Reshaping a Minibinder for an Acyl Carrier Protein

The starting design is a 77-residue helical minibinder that rests its fourth helix against an acyl carrier protein from an unclassified Sphingomonas.

Target sequence: MIARQWLEESTVSILGCDPAKVTDSAELERDLGADSLDFLEIFMTAEDHFKIEIADDELTSVKSFGQAVALIESKVAPE

Starting binder sequence: SNESPEELLEEFLRFARENMSKYEGVEELIERLRRARSPEEGHALIKEFVERVGMPLPDEIRLYGAFLKYVRRAAAQ

Computed backbone of the complex, before any changes:
């Protein structure tokens, strides 16, 4: 929940996209217009904020905002 | 830190060689990156390479990701 809200705001800020389009099924590249550098900025900013590490290979399987949230939550929630 | 910026750069260049060798020109990219004078120049070299070979998004993420992590670690020195 908290990670989702923060990630939504960060994604909107980085991409300059309409917040209403940031749904769980929205694909970051196809629907929100993210390129490779946008992907990296979104996740590196999240790494810094949440004090987590995300391998780049983990990012390559993320397509949707919901998948991005799930990945972040899996790193924050374990303990 | 125990790691020098030069050691961090070579770690990144080894990653690029090992993971991007299927693309033509990776050794030339590595040599130009070794001579780059700033993170901005390095980024531009990678951008040029990525565009020239038509790199798929997953490989772009891996290459840019490794480069940007190198830059952040080197700057923390």
């Amino acid at each position: 929940m908290i990670a989702r809200q923060w990630l939504e705001e960060s994604t909107v800020s980085i991409l300059g996209c309409d917040p209403a389009k940031v749904t769980d099924s929205a694909e970051l590249e196809r629907d929100l217009g993210a390129d490779s550098l946008d992907f990296l900025e979104i996740f590196m900013t999240a790494e810094d904020h949440f004090k987590i590490e995300i391998a780049d290979d983990e990012l390559t399987s993320v397509k949707s905002f919901g998948q991005a949230v799930a990945l972040i939550e899996s790193k924050v929630a374990p303990e | 830190s125990n790691e020098s910026p030069e050691e961090l750069l070579e770690e990144f260049l080894r990653f690029a060689r090992e993971n991007m060798s299927k693309y033509e020109g990776v050794e030339e990219l590595i040599e130009r990156l070794r001579r780059a004078r700033s993170p901005e120049e390095g980024h531009a070299l990678i951008k040029e390479f990525v565009e020239r070979v038509g790199m798929p998004l997953p490989d772009e993420i891996r290459l840019y990701g490794a480069f940007l992590k190198y830059v952040r670690r080197a700057a923390a020195q």

The binder's Leu57, Pro58, Ile61, Tyr64 and Leu68 lie against the target, whose contacted surface includes greasy Leu37, Phe39, Leu40 and Met44. The binder's Glu60 hydrogen-bonds to target Ser36, while its Arg62, Lys69 and Arg72 form salt bridges with acidic target residues. All the structures here are computer models, and every binding outcome is predicted from them, not measured.

Round 1. Does histidine in place of the binder's Arg72 damage the interface? Prediction: yes, binding likely suffers. Arg72, late in helix 4, leans on target Met44 and pairs with Glu47 and Asp48. Histidine is shorter and mostly uncharged, so it probably cannot serve those acids, and the variant has no reliable modelled pose.

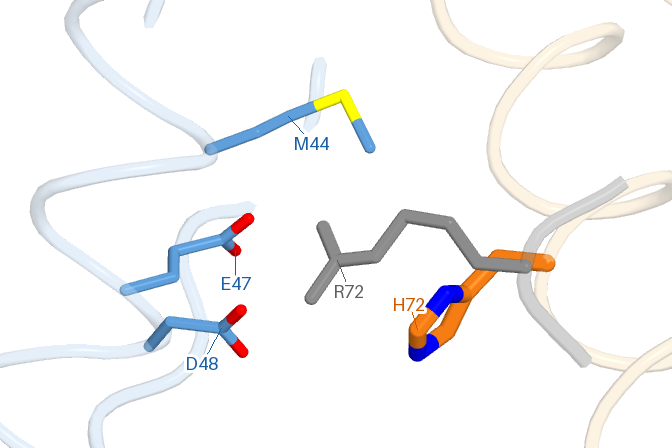
Histidine in place of Arg72 near target Met44, Glu47 and Asp48, with the old side chain gray, the new one orange and the target's residues blue. Throughout, dashed lines are the polar contacts of just the one model drawn; the text follows the consensus of the predictions, so the two can differ.

Round 2. Would glutamate in place of Arg62 strengthen the binder's grip? Prediction: no, it weakens the grip. This helix 4 arginine forms a salt bridge with target Asp57. Reversing its charge plausibly turns attraction into repulsion, and no clear docking arrangement emerges.

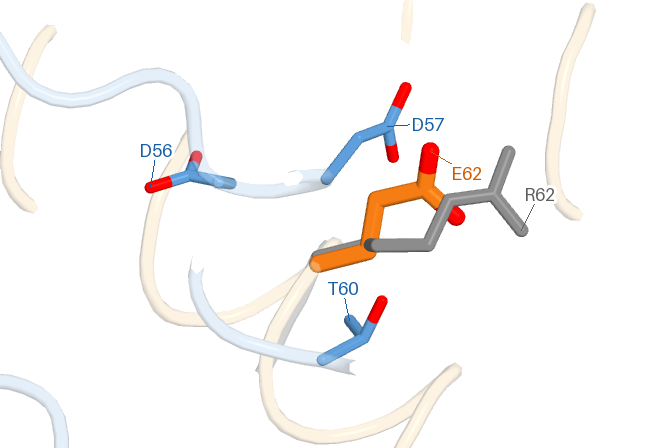
Glutamate in place of Arg62, laid onto the earlier design's pose, with target Asp56, Asp57 and Thr60.

Round 3. Does a variant with alanine in place of Leu68 outperform the best design so far? Prediction: no, it underperforms. Leu68 reaches from helix 4 to target Leu40 and Met44. Alanine's lone methyl group likely leaves a gap over that greasy patch, and the binder's placement becomes uncertain.

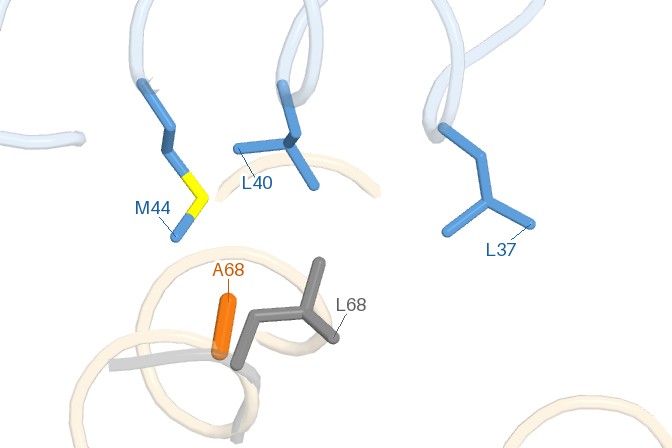
Alanine in place of Leu68, overlaid on the earlier pose, with target Leu37, Leu40 and Met44.

Round 4. Does asparagine in place of Arg62 harm the interface? Prediction: yes, binding likely suffers. No dependable pose is found. Asparagine is neutral, so repulsion cannot be the whole story here; this short, polar residue may give up the bridge to target Asp57 while offering nothing in return.

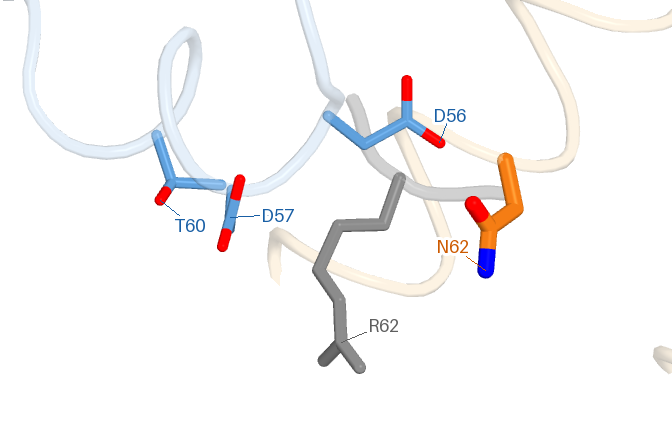
Asparagine in place of Arg62, beside target Asp56, Asp57 and Thr60.

Round 5. Would aspartate in place of Arg62 tighten the hold on the target? Prediction: no, it loosens the hold. The pose is again unresolved. Aspartate seems to combine both earlier drawbacks, being short and bringing a negative charge toward target Asp56 and Asp57.

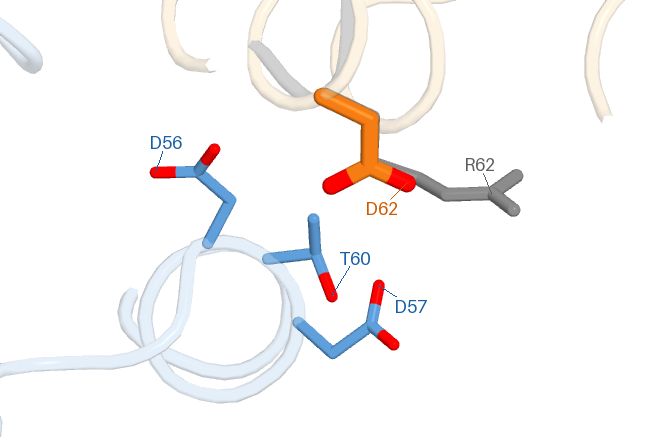
Aspartate in place of Arg62, laid onto the earlier pose, with target Asp56, Asp57 and Thr60.

Round 6. Do leucine in place of Glu60 and tyrosine in place of Arg72 together beat the best design so far? Prediction: no, the pair falls short. Leucine cannot make Glu60's hydrogen bond to target Ser36, and tyrosine lacks the charge to pair with Glu47 and Asp48. Either loss could explain why the variant has no trustworthy pose.

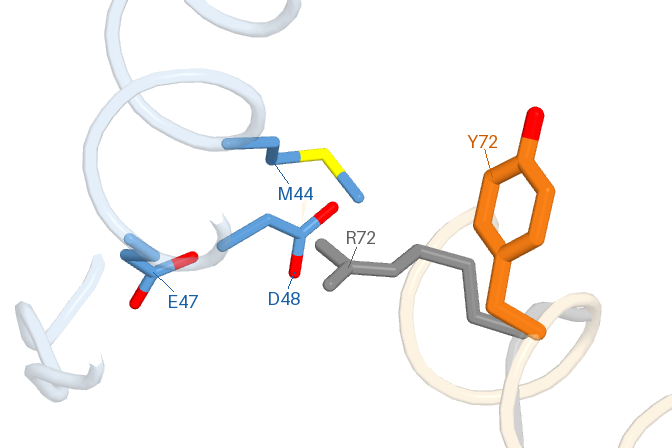
Tyrosine in place of Arg72, overlaid on the earlier pose, with target Met44, Glu47 and Asp48.

Round 7. Does lysine in place of Tyr64 damage the interface? Prediction: yes, binding is likely to suffer. Tyr64, midway along helix 4, covers target Leu37 and Leu40. With lysine the docking is uncertain, probably because a flexible, charged chain makes a poor lid for leucines, even on an acidic protein.

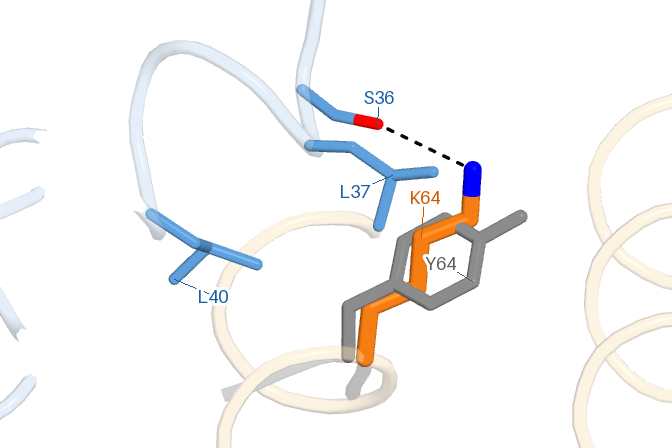
Lysine in place of Tyr64, next to target Ser36, Leu37 and Leu40.

Round 8. Would tryptophan in place of Tyr64, with glutamine in place of Lys69, strengthen the grip? Prediction: no, the grip weakens. The larger ring may crowd target Leu37 and Leu40, while glutamine cannot keep Lys69's salt bridge to Asp56. No convincing pose results, and the two effects cannot be separated.

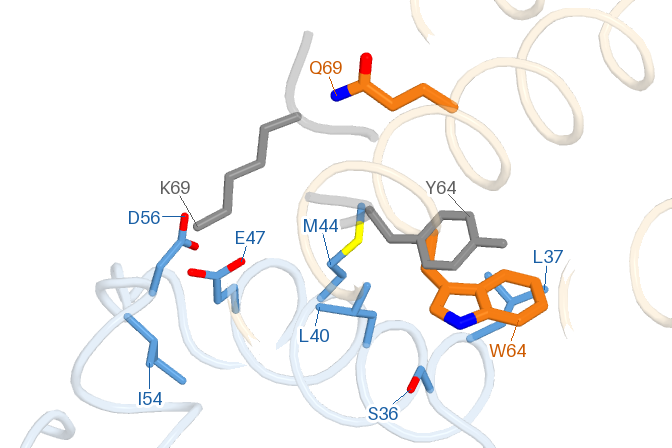
Tryptophan in place of Tyr64 and glutamine in place of Lys69, with target residues including Leu37, Leu40 and Asp56.

Round 9. Does a variant with glutamine in place of Glu60 outperform the best design so far? Prediction: yes, it comes out ahead. Like glutamate, glutamine touches target Ser36 and hydrogen-bonds to it. The benefit may come from keeping that reach while shedding a negative charge near an acidic surface. Gln60 is carried forward.

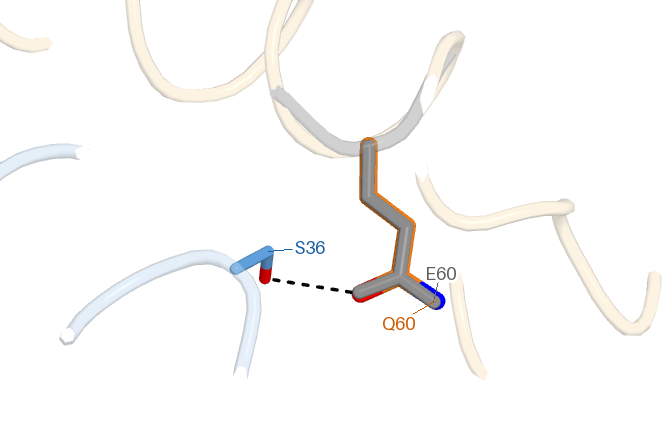
Glutamine in place of Glu60, beside target Ser36.

Round 10. Does phenylalanine in place of Tyr64 hurt the interface? Prediction: no, binding likely holds. In the current design Tyr64 rests on target Leu37, and phenylalanine does the same, suggesting that the ring matters more than the hydroxyl. With no clear gain, Tyr64 stays.

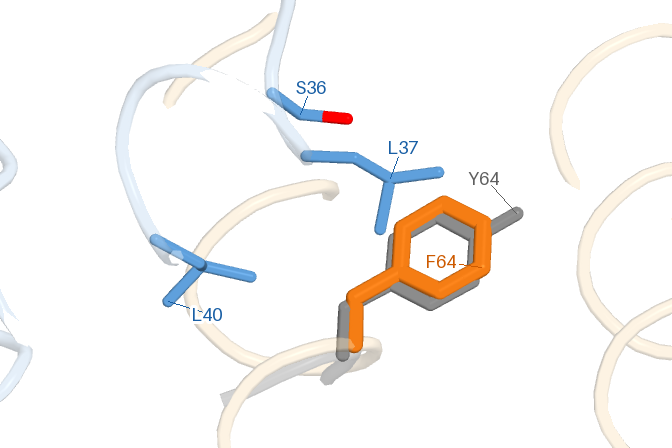
Phenylalanine in place of Tyr64, with target Ser36, Leu37 and Leu40.

Round 11. Would phenylalanine in place of Arg72 strengthen the grip? Prediction: no, it weakens it. Arg72 now lies against target Met44 and pairs with Asp48. A ring might suit methionine but cannot supply the salt bridge, and the pose becomes unreliable. As with histidine, losing the positive charge looks costly.

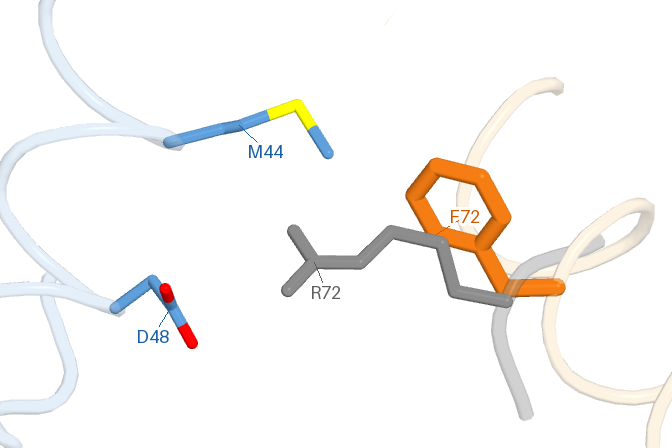
Phenylalanine in place of Arg72, near target Met44 and Asp48.

Round 12. Does phenylalanine in place of Leu57 beat the best design so far? Prediction: yes, it outperforms that design. At the start of helix 4, leucine touches target Glu29 and Ser36. Phenylalanine keeps both and also reaches Asp35 and Phe39. The broader packing apparently outweighs a lost contact between binder Ile61 and target Leu59. Phe57 is kept.

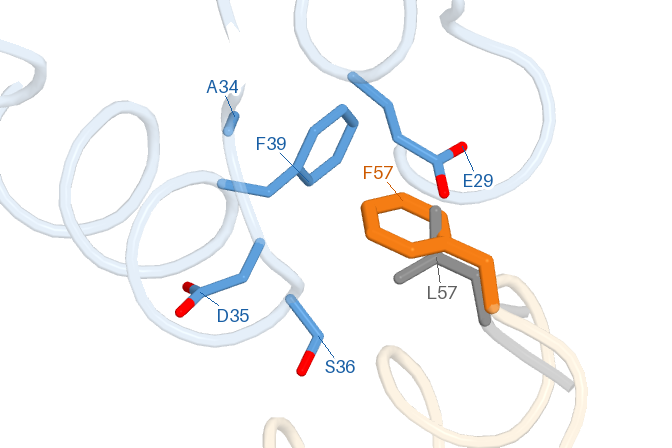
Phenylalanine in place of Leu57, among target Glu29, Ala34, Asp35, Ser36 and Phe39.

Round 13. Does asparagine in place of Gln60 damage the interface? Prediction: yes, binding likely suffers badly. Asparagine has the same amide on a chain one carbon shorter, which may leave it unable to make glutamine's hydrogen bond to target Ser36. The variant has no credible pose.

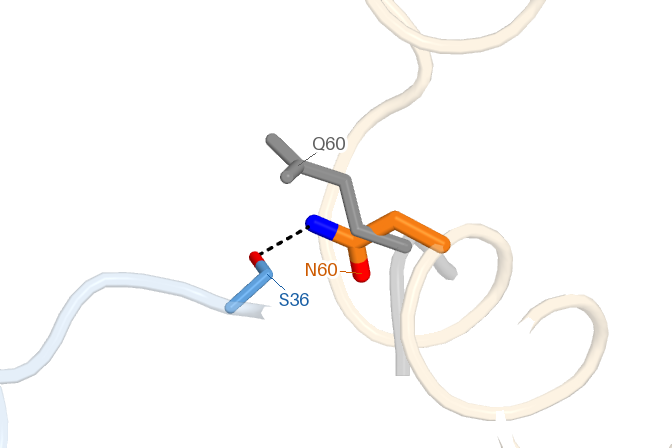
Asparagine in place of Gln60, near target Ser36.

Round 14. Would lysine in place of Arg72, with arginine in place of Ala74, improve the grip? Prediction: no, binding stays roughly where it was. Lysine keeps the salt bridge to target Asp48 but loses the Met44 contact, which fits charge being the main need here. Position 74, also in helix 4, has no lasting target contact with either residue. Neither mutation is retained.

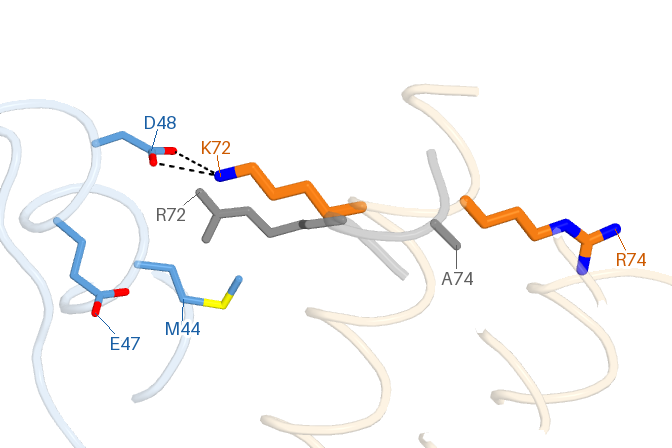
Lysine in place of Arg72 and arginine in place of Ala74, with target Met44, Glu47 and Asp48.

Round 15. Does a variant with valine in place of Ile61 outperform the best design so far? Prediction: yes, it does better. Valine keeps isoleucine's contacts with target Ser36, Phe39 and Leu40 but drops Thr60, and binder Leu68 loses touch with Leu40. These losses do not explain the gain, though the smaller side chain might let the helix sit more comfortably. Val61 is carried forward.

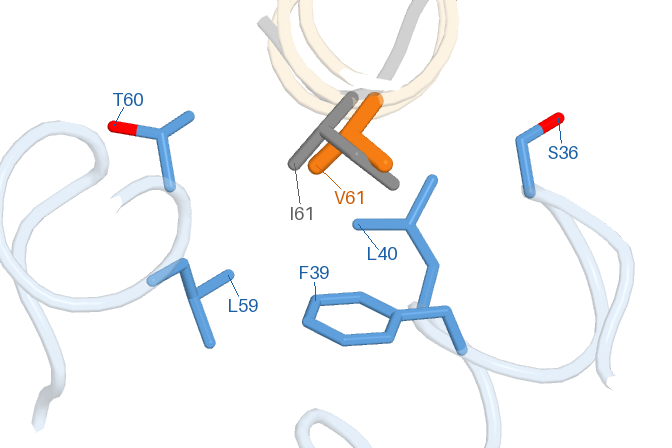
Valine in place of Ile61, with target Ser36, Phe39, Leu40, Leu59 and Thr60.

Round 16. Does aspartate in place of Pro58 harm the interface? Prediction: no, it likely benefits binding. Proline, early in helix 4, only grazes target Thr60 by now. Aspartate forms a salt bridge with Lys63, in a target loop, and binder Arg72 regains its bridge to Glu47. An acid seems welcome where it has a positive partner, and Asp58 is kept.

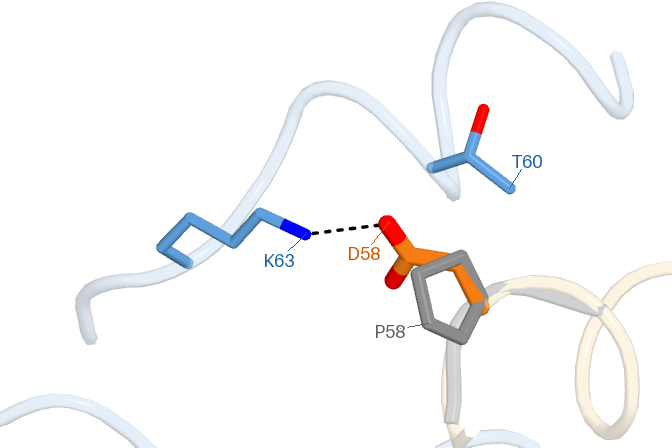
Aspartate in place of Pro58, beside target Thr60 and Lys63.

Round 17. Would leucine in place of Arg62, with phenylalanine in place of Tyr64, strengthen the grip? Prediction: no, binding is about unchanged. At this stage Arg62 rests on target Thr60 without its earlier salt bridge. Leucine touches both Thr60 and Asp56, so packing may be enough at this position, while either ring at 64 meets Leu37. The pair is set aside.

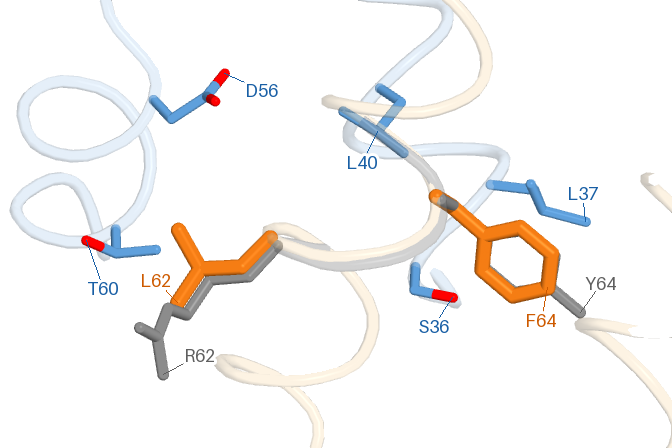
Leucine in place of Arg62 and phenylalanine in place of Tyr64, with target Ser36, Leu37, Leu40, Asp56 and Thr60.

Round 18. Do leucine in place of His43 and leucine in place of Arg62 together beat the best design so far? Prediction: yes, the pair outperforms it. Leu62 again adds target Asp56 to the Thr60 contact. Position 43, in helix 3, only brushes target Leu37 before and after. The contacts do not explain why this pair fares better than the previous one, and neither mutation is tested alone. Both are kept.

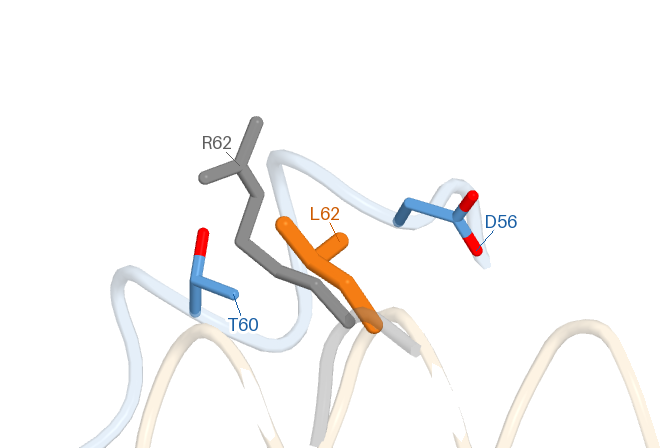
Leucine in place of Arg62, against target Asp56 and Thr60.

That design is the best overall, carrying Leu43, Phe57, Asp58, Gln60, Val61 and Leu62. It is predicted to bind far better than the starting design, and its interface is modelled with confidence.

Final binder sequence: SNESPEELLEEFLRFARENMSKYEGVEELIERLRRARSPEEGLALIKEFVERVGMPFDDQVLLYGAFLKYVRRAAAQ

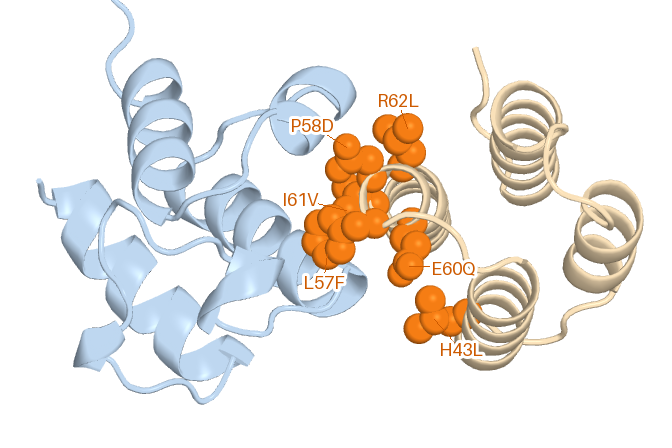
The whole final complex, with the target pale blue, the binder pale orange and the side chains that differ from the start as orange spheres.

For this target, the predictions favor a binder helix with a hydrophobic stripe and well-matched polar partners around it. The stripe runs through phenylalanine at binder position 57, valine at 61, tyrosine or phenylalanine at 64 and leucine at 68, covering target Leu37, Phe39, Leu40 and Met44. Position 60 does best with glutamine, long enough to reach target Ser36 and free of charge. Aspartate at 58 meets target Lys63, and a long, positive side chain at 72 meets Asp48. Lys69 keeps its bridge to target Asp56, though its value is never isolated. Position 62 accepts arginine or, in the later designs, leucine, which appears in the best design alongside Leu43.

The predictions argue against acids or asparagine at 62, asparagine at 60, lysine at 64, alanine at 68 and uncharged rings at 72. Size is best judged site by site, since the modelled interface rewards a larger side chain at 57 and a smaller one at 61.